# Designing a minibinder against sorbitol-6-phosphate 2-dehydrogenase

How can a small protein satisfy a strand's backbone hydrogen bonds while also covering greasy side chains and accommodating nearby charges? That is the chemical problem at this site on sorbitol-6-phosphate 2-dehydrogenase from Enterobacteriaceae.

Target sequence: MMQTWLNLAGKIIIVTGGTSGIGYAIVEELLAQGANVQVVDIHAGEHNHDYQFWPTDISCAQQVNNTVAQIIQHFGRIDGLVNNAGVNFPRLW

Starting minibinder, 67 residues: MSKVRLRLADNKGNPGLSIVIPRPPRRPRIERDGDLRIWPVEFADGSTLSISLRVDPDVSMFIEVED

In silico complex, binder last:
Amino acid sequence: MMQTWLNLAGKIIIVTGGTSGIGYAIVEELLAQGANVQVVDIHAGEHNHDYQFWPTDISCAQQVNNTVAQIIQHFGRIDGLVNNAGVNFPRLW
Amino acid sequence: MSKVRLRLADNKGNPGLSIVIPRPPRRPRIERDGDLRIWPVEFADGSTLSISLRVDPDVSMFIEVED
Repeated sequence: MMQTWLNLAGKIIIVTGGTSGIGYAIVEELLAQGANVQVVDIHAGEHNHDYQFWPTDISCAQQVNNTVAQIIQHFGRIDGLVNNAGVNFPRLW
Repeated sequence: MSKVRLRLADNKGNPGLSIVIPRPPRRPRIERDGDLRIWPVEFADGSTLSISLRVDPDVSMFIEVED
């Protein structure tokens, strides 16, 4: 686990669209820093599952909003949100 | 389409988070909302990426661009 001035170890961070492309690159950076990464995507991807996966149709803003709300209810907080899916949703945190 | 490396850095230039993205047509900047630091990025095709992190209020961070 790599420590940086961001102090991400143990922090709860949601990444929408996190199993491919730019989103996955961000997931890798966050995991390397010890974050608790919650990935919201339609498919789990082919990589090792060092993150938690929440299957969601990320083209649908309502489904993304529902999944984000479930994650927040599960942990009682979130410390970051990476909106790579590009859907607008109200700030829940 | 060219790509650039963007880094979040502290006031000493120590890297915190680094991503490689297609070059955005406008320079991204960090916005502040209380203890949130918000890094919105808009790409040439109109798609978006936003990174929002809750950090200590005293933290200064900057975006560095590497070609």

All structures and effects on binding here are computed rather than measured, and they may be mistaken.

In the starting model, the binder's fifth strand pairs with the target backbone, joining binder Ser50, Ser52 and Arg54 to target Asn83, Leu81 and Asp79, respectively. Other binder residues lie against the target helix bearing Ile22 and Ile26, or gather around Trp5 in a target loop. Each candidate is compared with its parent, the best design so far.

## S50T

What happens when binder Ser50, in the fifth strand, becomes threonine?

Prediction: The modelled interface is essentially unchanged. Either residue bonds to target Asn83 through the backbone, which needs no extra methyl group. The parent stays.

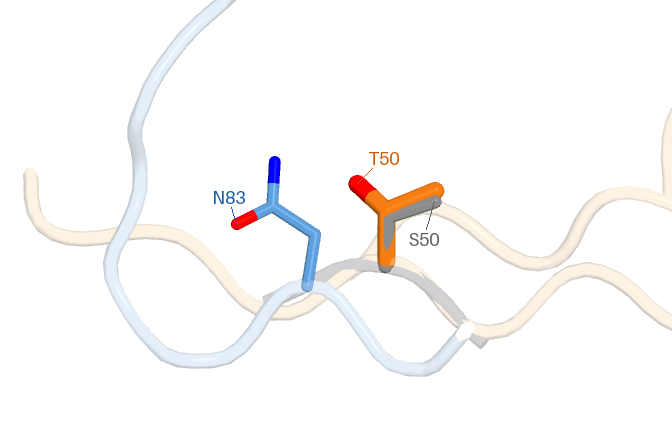
S50T beside target Asn83, with the old side chain gray, the new one orange and target residues blue. Each close-up shows one of several predicted models, with close polar atoms joined by dashes; the text follows the consensus of the predictions, so the two can differ.

## P22V+F43S

Suppose binder Pro22 in the second strand becomes valine, and Phe43 in the fourth becomes serine?

Prediction: The modelled interface deteriorates sharply. In the parent, Phe43 rests on target Ile22 and Pro22 grazes it, but the candidate cannot be placed reliably. Losing a large hydrophobic ring could harm both packing and folding, though the two mutations' effects cannot be separated.

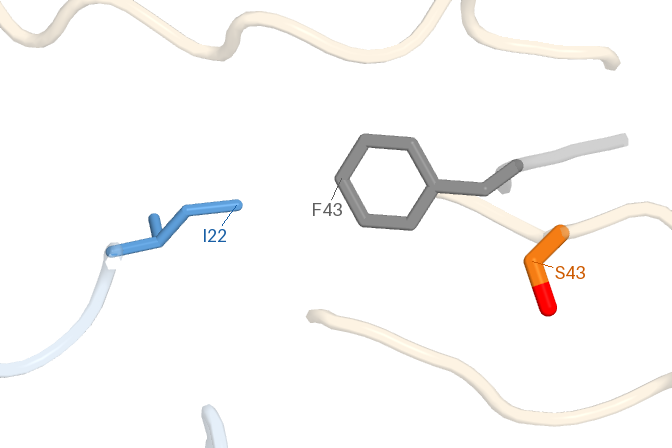
F43S with target Ile22.

## R54E

What does reversing the charge of binder Arg54, in the fifth strand, do?

Prediction: The reversal is computed to be unfavorable. Arginine lies against target Asp79 and Trp93 and hydrogen-bonds to the Trp93 backbone. Glutamate keeps only the backbone pairing with Asp79 and brings a negative charge near that aspartate. These costs apparently outweigh removing a positive charge near target Arg91.

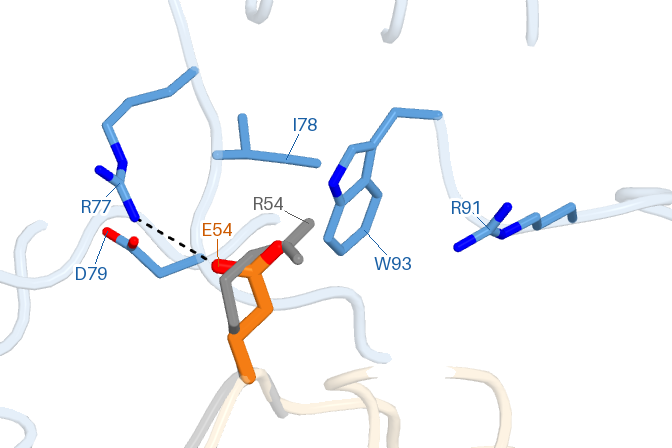
R54E among target Asp79, Arg91 and Trp93.

## S52A

And if binder Ser52, on the same strand, loses its hydroxyl?

Prediction: The modelled interface holds about level. Alanine preserves the backbone bond to target Leu81 and the contact with target Trp93, suggesting that the hydroxyl is dispensable. The mutation is not kept.

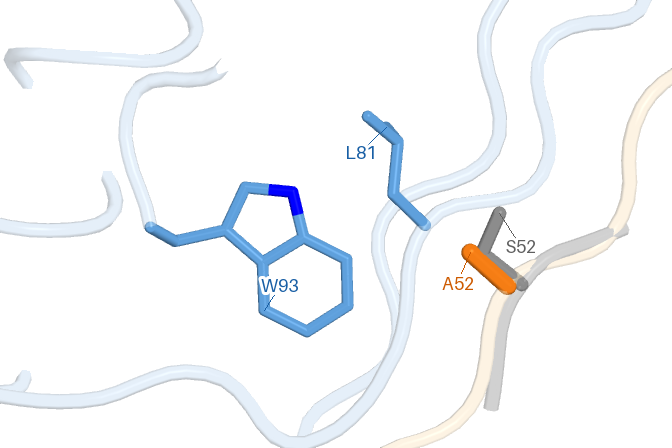
S52A beside target Leu81 and Trp93.

## S18D+P24D

How do aspartates fare in place of binder Ser18, in the second strand, and Pro24, in a loop?

Prediction: Together they are computed to be unfavorable. Position 18 still only brushes target Glu29, and position 24 has no lasting target contact either way. Elsewhere, backbone hydrogen bonds to target Trp5 and Gln33 disappear. Repulsion from Glu29 or a looser loop might be responsible.

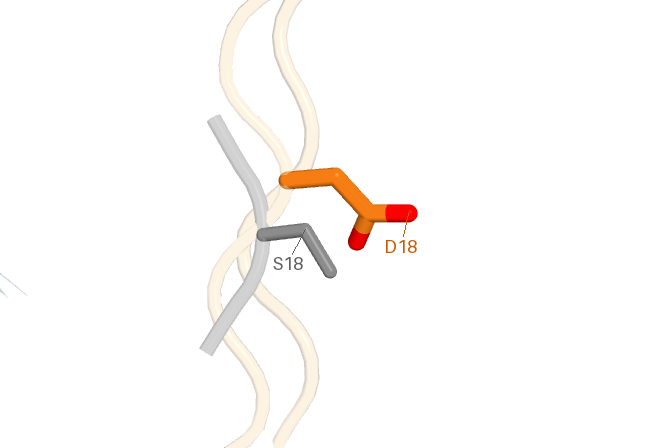
S18D, with no target residue near enough to draw.

## L8S+M61R

What follows from serine at binder Leu8, in the first strand, and arginine at Met61, in the sixth?

Prediction: The pair is computed to be strongly unfavorable. Both original side chains touch target Trp5, whereas the candidate has no dependable docked arrangement. Polar replacements plausibly spoil the hydrophobic surroundings of that ring, although neither can be blamed alone.

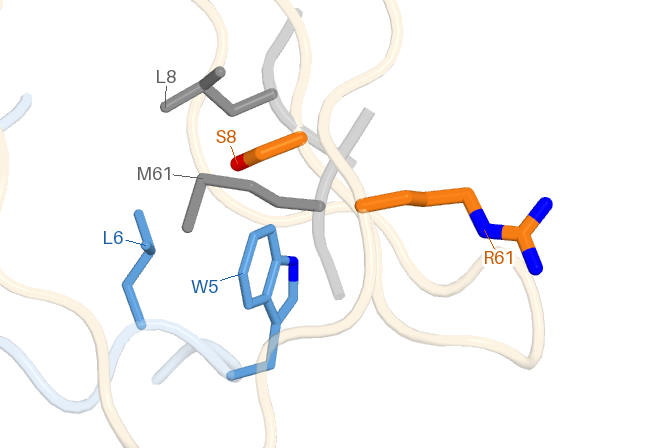
L8S+M61R laid onto the parent's pose, beside target Trp5 and Leu6.

## N14E

What if Asn14, in a binder loop, becomes glutamate?

Prediction: The mutation is computed to be roughly neutral. The backbone hydrogen bond from position 14 to target Trp5 gives way to glancing contacts along that target loop. Binder Leu8 and Pro15 also lose their Trp5 interactions, so the contacts do not explain the tolerance. The parent stays.

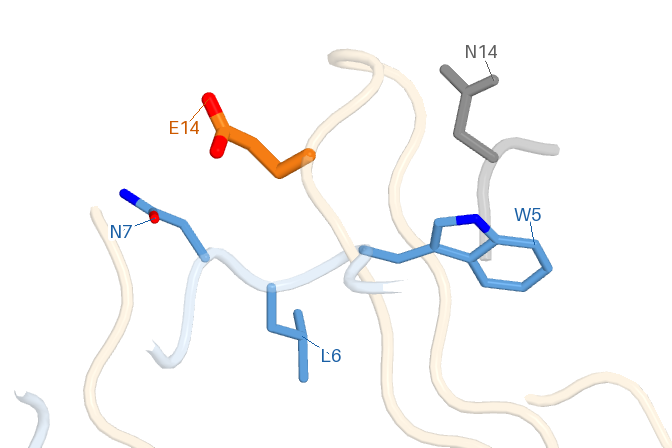
N14E near target Trp5, Leu6 and Asn7, with the old binder laid onto the new pose.

## P22T

How does threonine compare with binder Pro22 when nothing else is mutated?

Prediction: The modelled interface deteriorates. Proline's faint contact with target Ile22 goes, and binder Leu8 and Met61 leave target Trp5, although other contacts form. Because proline restricts the backbone, it may help set the binder's shape.

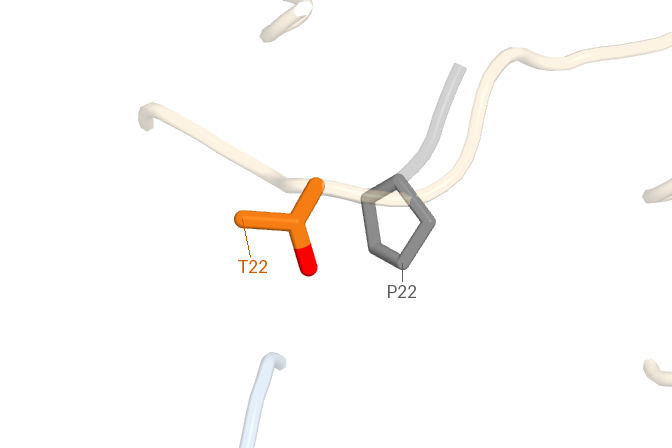
P22T, with the old binder laid onto the new pose and no target residue near enough to draw.

## L53Q

What comes of putting glutamine at binder Leu53, in the fifth strand?

Prediction: This is computed to be unfavorable. Leucine lightly touches target Leu6, Ile13, Asp79 and Gly80. Glutamine contacts and hydrogen-bonds to target Trp5, but binder Asp10, Asn14 and Pro15 lose their own interactions with that residue. The new bond seems to come at the expense of a better arrangement.

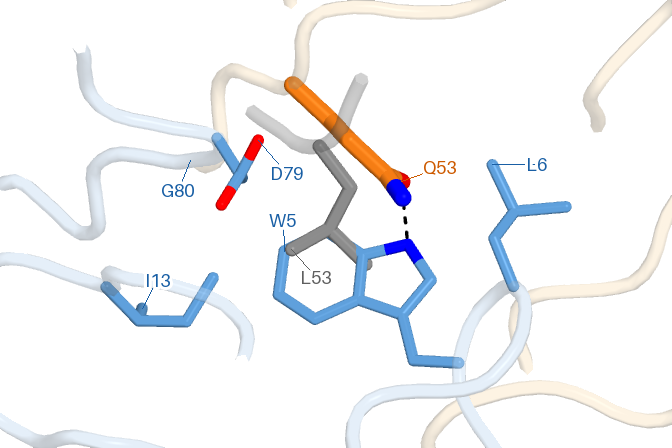
L53Q among target Trp5, Leu6, Ile13, Asp79 and Gly80.

## L17F+L53K

What about phenylalanine at binder Leu17, in the second strand, together with lysine at Leu53?

Prediction: With both, the modelled interface deteriorates. Phenylalanine keeps the contact with target Glu29 and adds target Trp5, Leu8 and Leu30, while lysine reaches target Leu6 and Leu8. Yet binder Asp10, Asn14 and Pro15 again lose their Trp5 interactions. The resemblance to L53Q suggests a problem with polarity at position 53, without clearing phenylalanine.

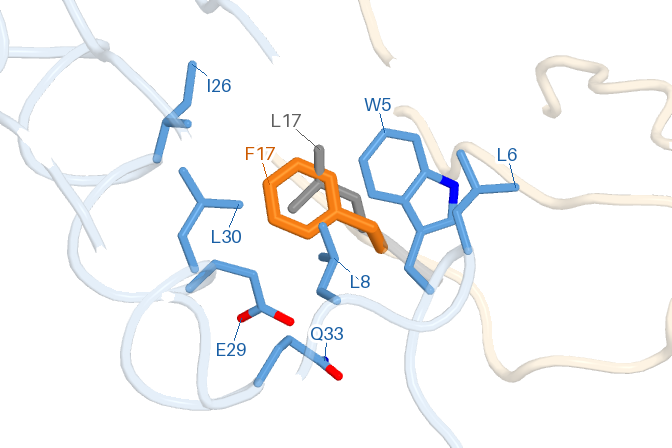
L17F with target Trp5, Leu8, Glu29 and Leu30.

## A9V

What happens when binder Ala9, in the first strand, grows into valine?

Prediction: The modelled interface improves. Both residues merely skim target Trp5, so the contacts offer no explanation. Valine's branched side chain generally suits strands and may steady this one. This candidate becomes the parent.

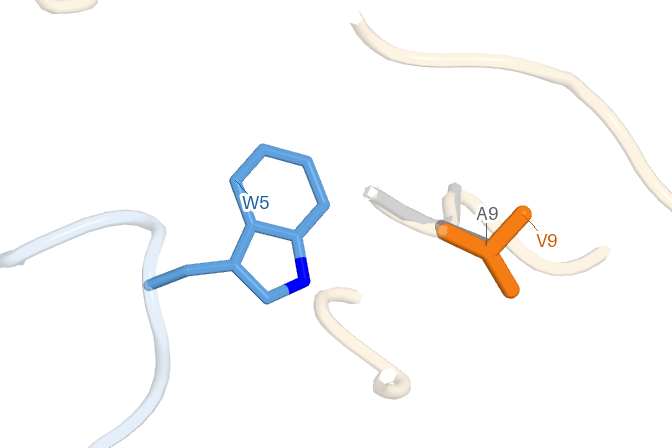
A9V beside target Trp5.

## N14E with Val9 present

How does glutamate at binder Asn14 fare in this parent?

Prediction: Again the modelled interface is little changed. This time the backbone bond to target Trp5 survives, so it does not appear to require asparagine's side chain. Asn14 is retained.

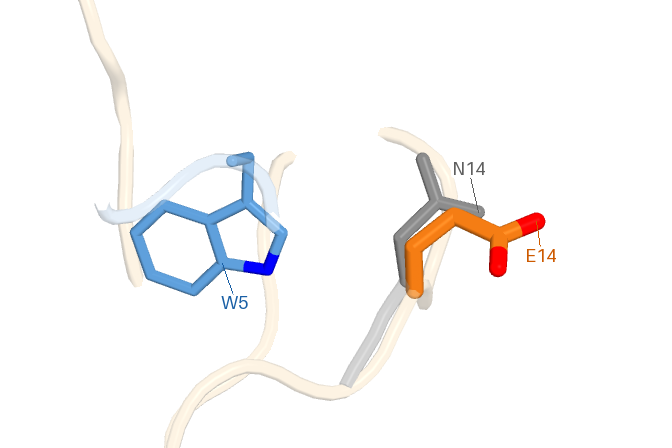
N14E beside target Trp5.

## I51M+L53R

Suppose the binder's fifth strand takes methionine at Ile51 and arginine at Leu53?

Prediction: The combination is computed to be highly unfavorable. Position 51 keeps target Val82 but loses target Ile26. Arginine meets target Leu6 and Leu8 and bonds to the Leu6 backbone, while binder Asp10 and Asn14 lose their Trp5 interactions. Poorer helix packing and a charge among leucines may both contribute.

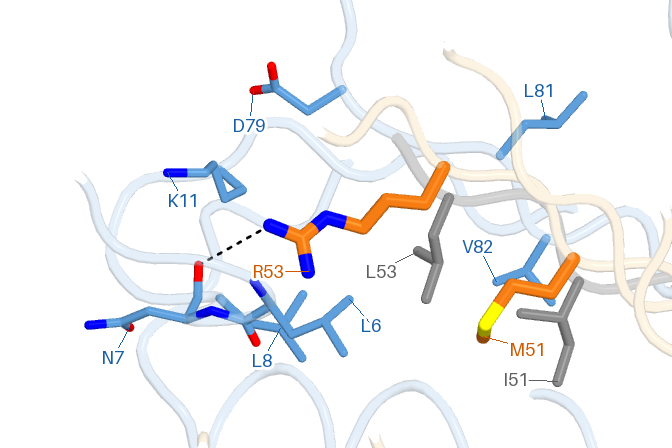
I51M+L53R near target Leu6, Leu8 and Val82.

## S50T with Val9 present

What does threonine at binder Ser50 do now?

Prediction: Here it is computed to be favorable, and it is carried forward. The backbone bond to target Asn83 persists, so contacts do not explain the gain. Threonine's preference for strands may help, but its earlier neutral result suggests that any benefit depends on binder Val9.

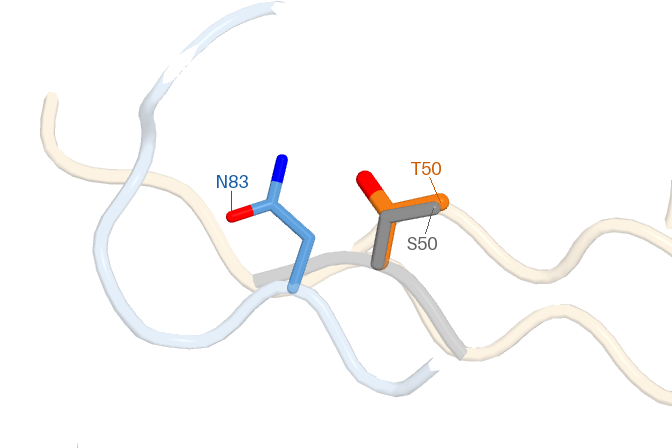
S50T beside target Asn83.

## S2K+M61A

What if binder Ser2, in a loop, becomes lysine while Met61 shrinks to alanine?

Prediction: The modelled interface improves, and both mutations join the parent. Position 2 makes no persistent target contact before or after, and alanine still touches target Trp5. Binder Leu8 gains target Leu6, and binder Leu49 gains target Ile22 and Val82. A smaller side chain may let the surfaces settle together, but neither mutation is tested alone.

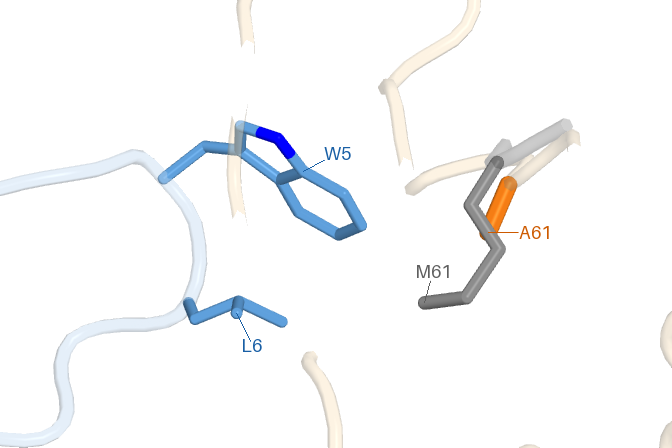
M61A beside target Trp5 and Leu6.

## S18E+P40Y

How does the binder respond to glutamate at Ser18 and tyrosine at Pro40, the latter in the fourth strand?

Prediction: The modelled interface deteriorates greatly. Position 18 goes from grazing target Glu29 to forming a backbone hydrogen bond with it, while position 40 still lacks a stable target contact. Binder Gly16 loses its bond to target Gln33, and binder Leu49 loses target Ile22 and Val82. Neighboring negative charges or the missing proline could be the cause.

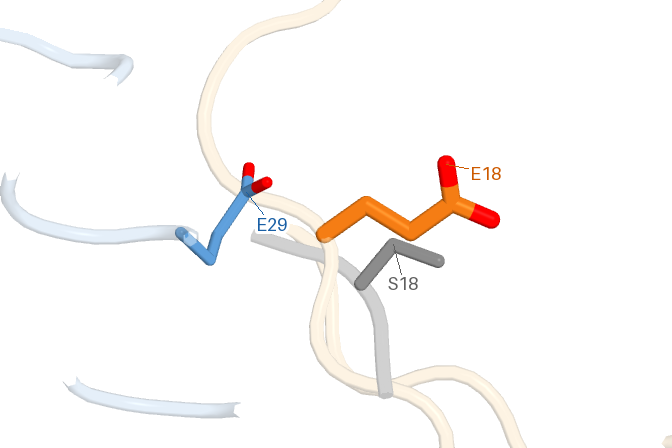
S18E beside target Glu29.

## What does this target want from a binder?

The best design carries S2K+A9V+S50T+M61A, and its modelled interface improves greatly on the start, with a confidently predicted arrangement.

Final sequence: MKKVRLRLVDNKGNPGLSIVIPRPPRRPRIERDGDLRIWPVEFADGSTLTISLRVDPDVSAFIEVED

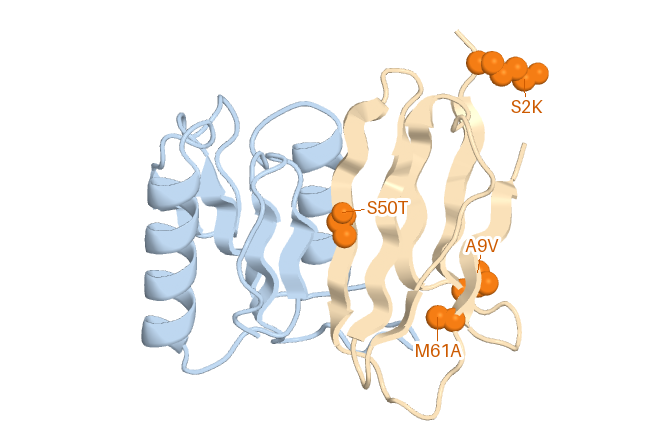
The final complex, with the target pale blue, the binder pale orange and side chains that differ from the start as orange spheres.

The predictions favor backbone pairing from binder positions 50, 52 and 54 to target Asn83, Leu81 and Asp79. Threonine suits position 50 when valine occupies position 9, and serine or alanine serves at 52. Arginine at 54 also engages target Trp93, while binder Asp33 forms a salt bridge with target Arg91.

Around that strand, the models favor hydrophobic cover. Binder Ile19, Ile21, Leu49 and Ile51 meet target Ile22, Ile26 and Val82. Target Trp5 and Leu6 sit among binder Leu8, Leu53, Val55, Val59 and a small Ala61, with binder Asp10 and the backbone at positions 14 and 15 also holding Trp5.

On the binder, the predictions argue against glutamate at 54, polar or charged residues at 53, and replacing Pro22. Less certainly, because the mutations come in pairs, they discourage acids at 18 and polar residues at 8, 43 and 61. They favor preserving the arrangement around target Trp5 over adding contacts that disturb it.